Biochemist: The target is the SprT-like domain-containing protein from Sphingobacteriales, and its binding site has one positively charged side chain, an arginine, among several acids. The binder is an 83-residue minibinder. Here are the starting sequences.
Target: MRKQPAKMVKPANPKMDKTLKQKYKEDFAALTTLVNSFDPCGLIGSGAPPDEYDCLTHKLLSAVYNKKTLQELKDLVLHELTHHFAVLPDTATLEEPVKSRFYNNLNNLLAALENKFY
Starting binder: SNWRNREVRVNFAPEAKKVSPEVQQKIIEEVIRRLEEDKEFERKFLKNKSVLVVIRVDGKTVRAQVFLLKRGSIVIRVEKIIN
Which arginine is it, and what does the binder put against it?

Structural biologist: It is the target's Arg101, on a helix beside Pro97 and Val98. The binder's Glu15, in a loop, forms a salt bridge with it. Elsewhere, binder strands 1 to 4 cover the target's Cys41 to Ala48 stretch and reach Ala86, while a binder loop meets the target's Asp51 and Glu52. All of this is computed: models generated the complexes, and the binding effects were predicted by scoring those interfaces, not measured.

Biochemist: The first mutant carries N48Y and R77A. Binder Asn48, in a loop, only grazes the target's His83 and His84. Binder Arg77, on strand 4, lies against Cys41, with its charge near the like charge of Arg101. Do these edits make the binder–target association less stable?

Structural biologist: Yes, much less stable, by prediction, so the starting design remains the baseline. Tyr48 still makes only slight contact, now reaching Phe85 too, and Ala77 touches nothing steadily. Glu15 also loses its packing against Arg101. A plausible reason is that alanine is too short to replace arginine's reach, but the two edits can't be separated.

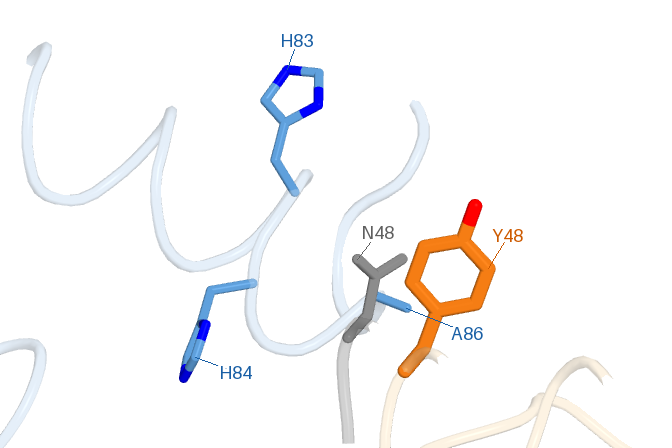
N48Y at the target's His83, His84 and Ala86, with the old side chain in gray, the new one in orange and the target's residues in blue. Dashes in these pictures mark polar contacts in a single prediction; the description keeps to bonds found in a majority of the models.

Biochemist: Next come E15I, V51A and F67E. Glu15 has its salt bridge with Arg101 and also rests on Pro97 and Val98. Binder Val51, on strand 2, brushes Ala86, and binder Phe67, on strand 3, covers the target's Cys41 and Leu43. Should this be considered a gain-of-binding variant?

Structural biologist: No, it is predicted to lose binding heavily, and the baseline stands. The model doesn't settle on a placement for this mutant, so its new contacts can't be read. Swapping an aromatic ring for a charge over greasy Leu43, and dropping the charge opposite Arg101, are both likely costs; their shares are unknown.

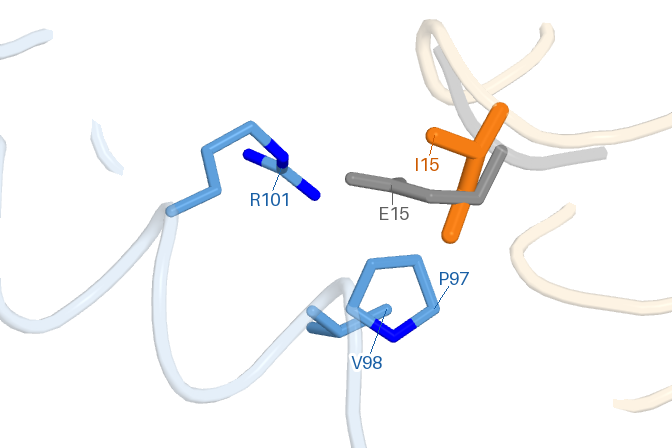
E15I near the target's Pro97, Val98 and Arg101, with the variant laid onto the earlier design's pose.

Biochemist: Now N11S and Q65R. Binder Asn11, on strand 1, hydrogen-bonds to the target's Ser46 and sits against it. Binder Gln65, on strand 3, hydrogen-bonds to the backbone of Ala86 and touches Ala86 and Val87. Does the pair help or hurt?

Structural biologist: It helps, according to the prediction, and becomes the new baseline. Ser11 keeps both contacts with Ser46. Arg65 keeps the bond to Ala86's backbone and still rests on Val87. Arg77 gains contact with Gly42, while Glu15 loses its packing on Arg101 but keeps the salt bridge. Both new residues preserve the polar contacts; the contacts don't show which edit brings the gain.

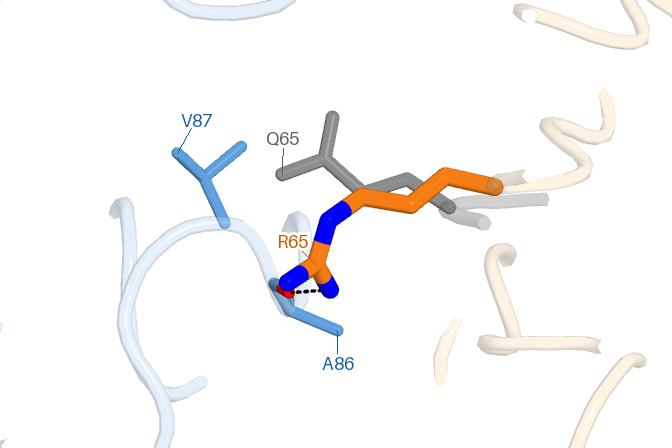
Q65R beside the target's Ala86 and Val87.

Biochemist: On that baseline, take E15N and K49S. Glu15 holds its salt bridge with Arg101 and leans on Val98; binder Lys49, in a loop, has no steady contact. Rate the pair as positive, negative or null for affinity.

Structural biologist: Negative, most likely, and by a large predicted margin. The baseline is unchanged. Asn15 rests on Pro97 but has no salt bridge, probably because asparagine is neutral. Ser49 touches nothing steadily. Arg77 exchanges its packing on Gly42 for a hydrogen bond to Cys41's backbone.

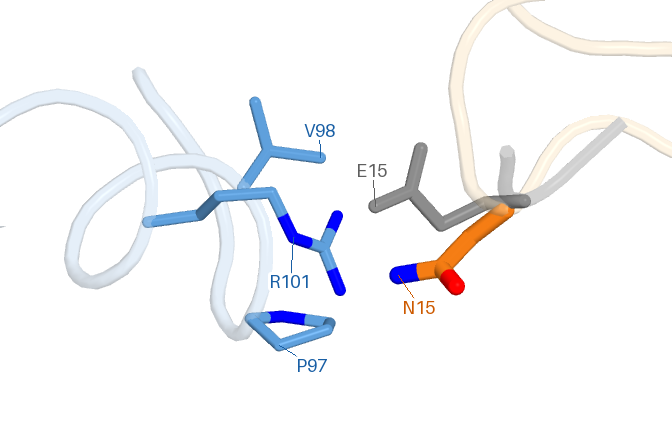
E15N facing the target's Pro97, Val98 and Arg101.

Biochemist: Then V75I and E79Q, both on strand 4. Binder Val75 sits against the target's Leu43, and binder Glu79 has no steady contact. Is the association less stable with these edits?

Structural biologist: No, it is predicted to be more stable, and this mutant becomes the baseline. Ile75 now rests on Ser46 and Ala48, and Arg9 gains contact with Gly47. The larger greasy side chain may cover more of that surface. Gln79 still touches nothing steadily, though its share can't be excluded.

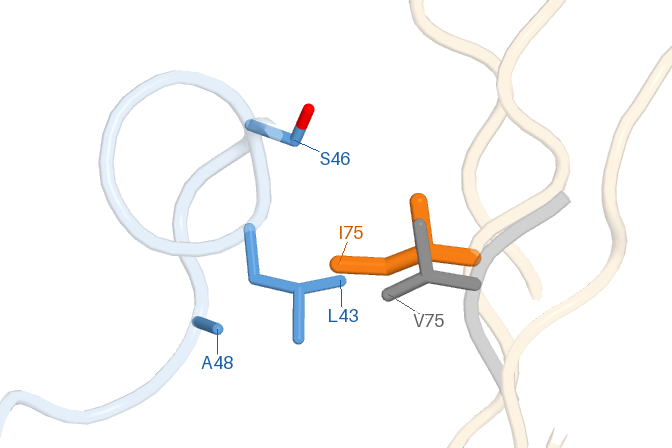
V75I over the target's Leu43, Ser46 and Ala48.

Biochemist: Consider S11L with L69A. Ser11 hydrogen-bonds to Ser46 and lies against it. Binder Leu69, on strand 3, covers the target's Leu43, Ala48 and Glu52. Is this a gain-of-binding variant?

Structural biologist: No, a large loss is predicted, and the baseline stays. Leu11 touches Ser46 and Ala48 but can't make the side-chain hydrogen bond, and Ala69 merely grazes Glu52. Arg9 loses its contacts with Ser46 and Gly47, and Pro14 leaves Arg101. New polar contacts from Lys70 to Asp54, and from Arg77 to Ser46 and Gly42's backbone, evidently don't compensate. The lost greasy cover at position 69 is a likely contributor.

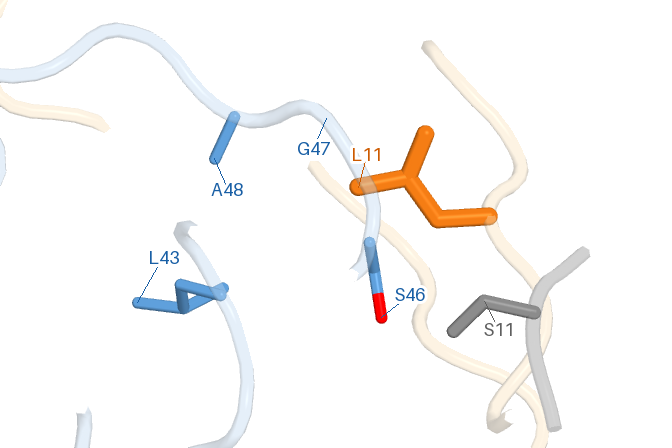
S11L near the target's Leu43, Ser46, Gly47 and Ala48.

Biochemist: The next mutant combines N48Y, S50R and R71V. In this baseline Asn48 touches Ala86, and binder Ser50, on strand 2, hydrogen-bonds to Phe85's backbone. Binder Arg71, in a loop, rests on Pro49 and forms a salt bridge with the target's Asp51. Help or hurt?

Structural biologist: Hurt, and badly, in the prediction; the baseline holds. Tyr48 has no steady contact. Arg50 bonds to His84's backbone and packs against Phe85, while Arg65 gains a bond to Val87's backbone. Val71 keeps Pro49 but, being uncharged, can't pair with Asp51. Leu69 also loses Leu43. The lost charge pair is one plausible cause among three edits.

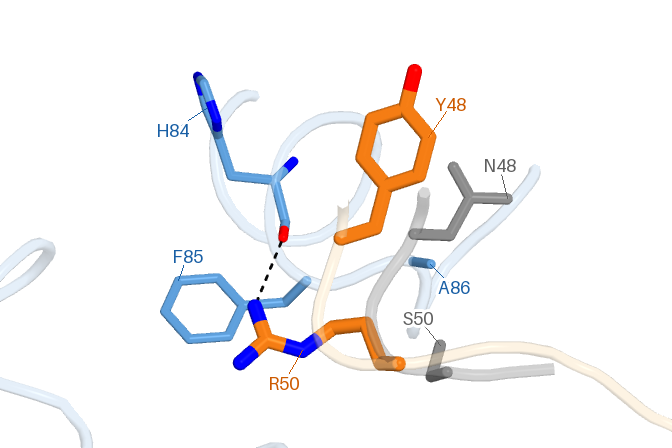
S50R and N48Y by the target's His84, Phe85 and Ala86.

Biochemist: What about F67Y and R77E? Phe67 covers Cys41, Leu43 and Val87, and Arg77 touches Gly42. Positive, negative or null for affinity?

Structural biologist: Strongly negative, most likely, so the baseline carries on. Tyr67 keeps Cys41 and Leu43 but loses Val87, and Glu77 only skims Cys41. Ser11 and Ile75 lose contacts with Ser46 and Ala48 respectively. Tyrosine's added polar group may suit this greasy patch less well, but R77E could equally be responsible.

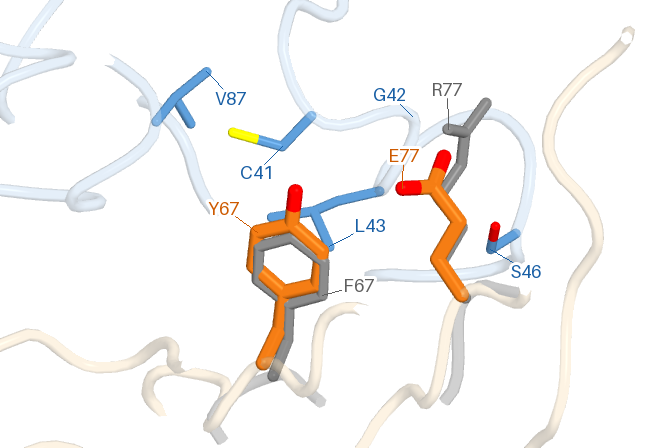
F67Y and R77E around the target's Cys41, Gly42, Leu43, Ser46 and Val87.

Biochemist: Here are R9K and R77S. Binder Arg9, on strand 1, hydrogen-bonds to the backbone of Ser46 and Gly47 and rests on Gly47; Arg77 touches Gly42. Do they make the association less stable?

Structural biologist: Yes, plainly less stable, by prediction, and the baseline is kept. Lys9 retains only the bond to Ser46's backbone, and Ser77 touches nothing steadily. Ser11 loses its packing on Ser46, and Ile75 loses Ala48. Glu15 gains Pro97 and Lys80 gains a salt bridge with Glu95, but the total still falls. Serine's short side chain probably can't span to Gly42.

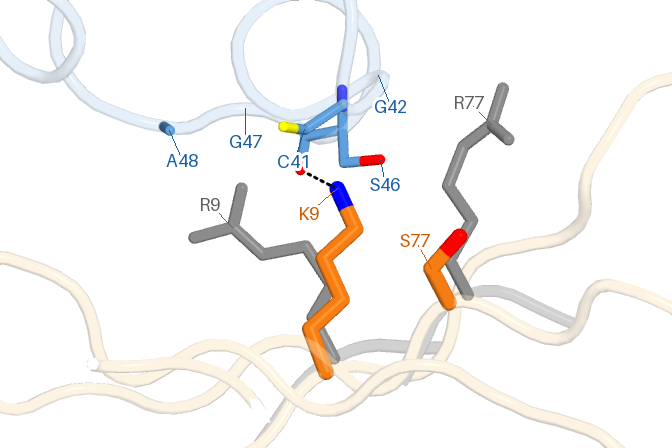
R9K and R77S near the target's Cys41, Gly42, Ser46, Gly47 and Ala48.

Biochemist: S11N restores the original asparagine at position 11, and F41L alters a binder helix residue without steady target contact. Ser11 bonds to Ser46 and packs against it. Does binding increase?

Structural biologist: No, it is predicted to drop sharply, and the baseline remains. Yet Asn11 makes the same two kinds of contact with Ser46, and Leu41 touches nothing steadily. The contacts don't explain this result.

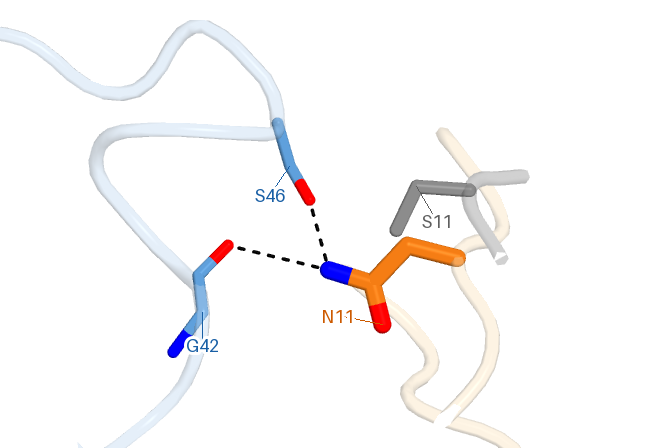
S11N at the target's Gly42 and Ser46.

Biochemist: Now R9S with K70R. Arg9 has its backbone bonds to Ser46 and Gly47. Binder Lys70, in a loop, reaches Asp51's backbone with its side chain, while its own backbone bonds to Glu52, which it also packs against. Help or hurt?

Structural biologist: Neither; predicted binding is about the same, and the baseline is not replaced. Ser9 loses all steady contact, while Arg70 reproduces lysine's contacts, as a similarly long, positive side chain plausibly would. Arg9's contacts may matter little, or K70R may offset their loss.

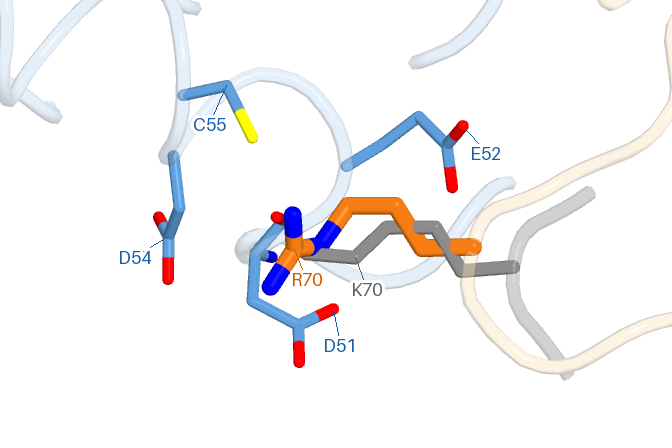
K70R close to the target's Asp51, Glu52, Asp54 and Cys55.

Biochemist: Take E15K and R71T. Glu15 pairs with Arg101 and touches Val98; Arg71 pairs with Asp51 and rests on Pro49. How do you rate them for affinity?

Structural biologist: Negative, most likely, with a large predicted loss. The baseline stays put. Lys15 touches Pro97 but brings a positive charge near Arg101, and Thr71 only brushes Pro49. Leu69 loses Leu43 as well. Two salt bridges vanish together, a likely reason for the drop.

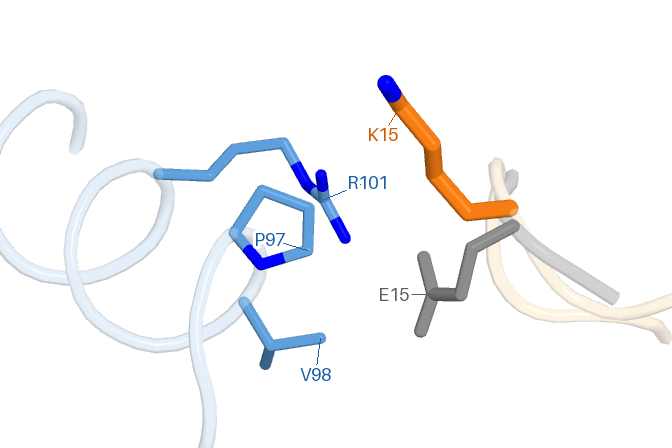
E15K opposite the target's Pro97, Val98 and Arg101.

Biochemist: Next, R9Y and F67E. Arg9 bonds to the backbone of Ser46 and Gly47, and Phe67 covers Cys41, Leu43 and Val87. Is the association weakened?

Structural biologist: Yes, greatly, in the prediction, and the baseline survives. No dependable placement emerges, so the new contacts are unknown. A charge in place of Phe67's greasy ring is a likely problem, though R9Y may contribute.

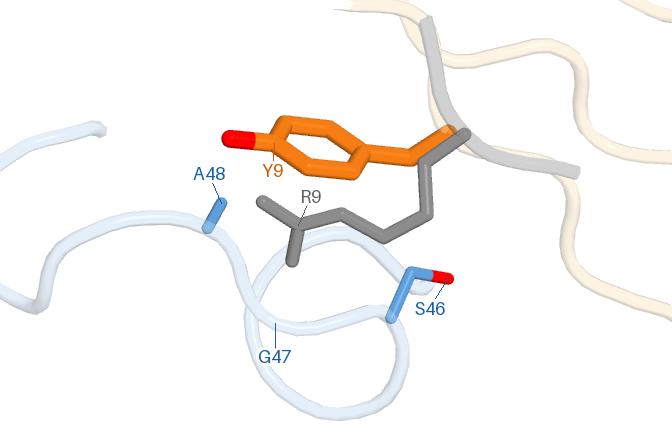
R9Y near the target's Ser46, Gly47 and Ala48, with the variant laid onto the earlier design's pose.

Biochemist: Then N5E, K39P and N48G. Binder Asn5, in a loop, and Lys39, on a helix, have no steady target contact; Asn48 touches Ala86. Does this trio gain binding?

Structural biologist: Yes, it is predicted to gain, and it becomes the baseline. Gly48 only grazes His84 and Ala86, and Glu5 and Pro39 still touch nothing steadily. Neighbouring Lys49, however, gains a backbone-to-backbone hydrogen bond with His84 and packs against it. Tiny glycine may let the loop come closer, but the three edits aren't separated.

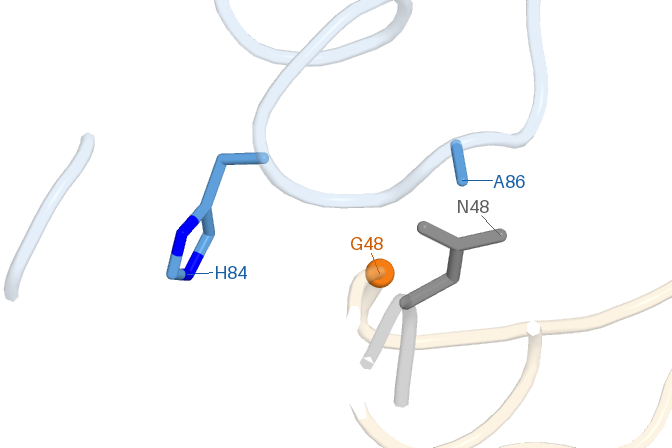
N48G beside the target's His84 and Ala86.

Biochemist: On this baseline, R63Q, F67L and L69A. Binder Arg63, on strand 3, grazes Glu95. Phe67 covers Cys41, Leu43 and Val87, and Leu69 covers Leu43, Ala48 and Glu52. Help or hurt?

Structural biologist: Hurt, severely, as predicted, so the baseline is retained. The model again finds no trustworthy placement. Two neighbouring greasy residues shrink at once, which plausibly thins the cover over Leu43.

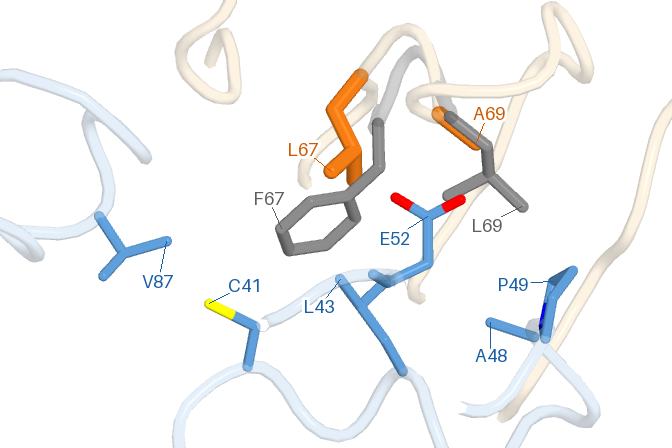
F67L and L69A by the target's Cys41, Leu43, Ala48, Pro49, Glu52 and Val87, with the variant laid onto the earlier design's pose.

Biochemist: And L69H with R71Q? Leu69 has the same greasy contacts, and Arg71 pairs with Asp51 and rests on Pro49. Positive, negative or null?

Structural biologist: Negative, most likely, and strongly so; the baseline is not displaced. The binder sits differently in this model. His69 touches Gly47, and Gln71 has no steady contact. Losing a greasy side chain and a positive charge together may undermine the original placement.

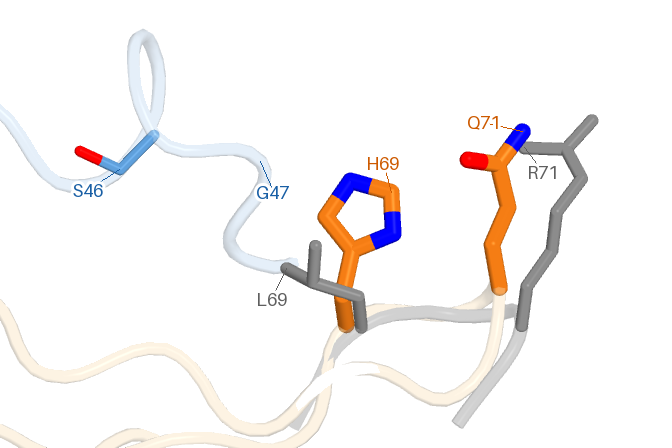
L69H and R71Q near the target's Ser46 and Gly47, with the old binder laid onto the new pose.

Biochemist: Which design is best overall, then?

Structural biologist: The mutant with N5E, K39P and N48G, which also carries N11S, Q65R, V75I and E79Q. It is predicted to bind far better than the start. In its model, Arg65 also forms a salt bridge with the target's Asp90.
Final binder: SNWREREVRVSFAPEAKKVSPEVQQKIIEEVIRRLEEDPEFERKFLKGKSVLVVIRVDGKTVRARVFLLKRGSIIIRVQKIIN

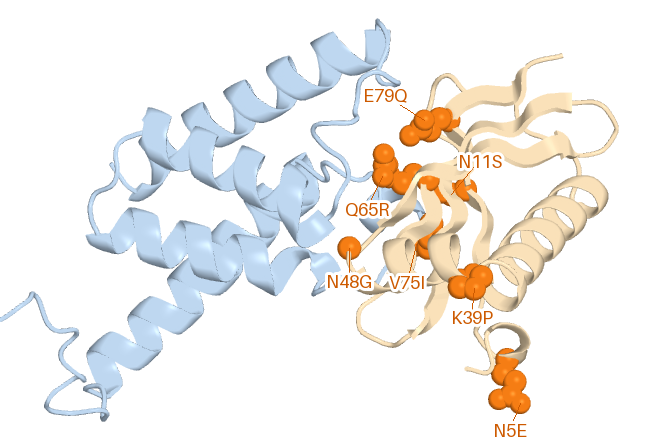
The whole final complex, with the target in pale blue, the binder in pale orange and the side chains that differ from the start as orange spheres.

Biochemist: So what does this target want from a binder?

Structural biologist: The predictions favor a greasy centre: Phe67 and Leu69 over the target's Leu43, with Ile75 over Ser46 and Ala48. Every replacement tried at 67 or 69 falls in a losing mutant, so avoid charge, added polarity or shrinkage there. Around that centre, charges should match. Keep an acid at 15 for Arg101, since isoleucine, asparagine and lysine all accompany losses. Keep a positive side chain at 71 for Asp51, and a long positive one at 70, where lysine and arginine look interchangeable.

Arginine at 65 suits Ala86's backbone and Asp90. Arginine at 77 also looks worth keeping, despite lying near Arg101, because alanine, serine and glutamate all appear in losing mutants. Serine is favored at 11, though asparagine's poor result there is unexplained. At 48, glycine appears in a gain and tyrosine in two losses, so small looks better than bulky. Position 9 seems more forgiving, at least of serine alongside K70R. Most of these edits came in combinations, so each lesson is a lean, not a proof.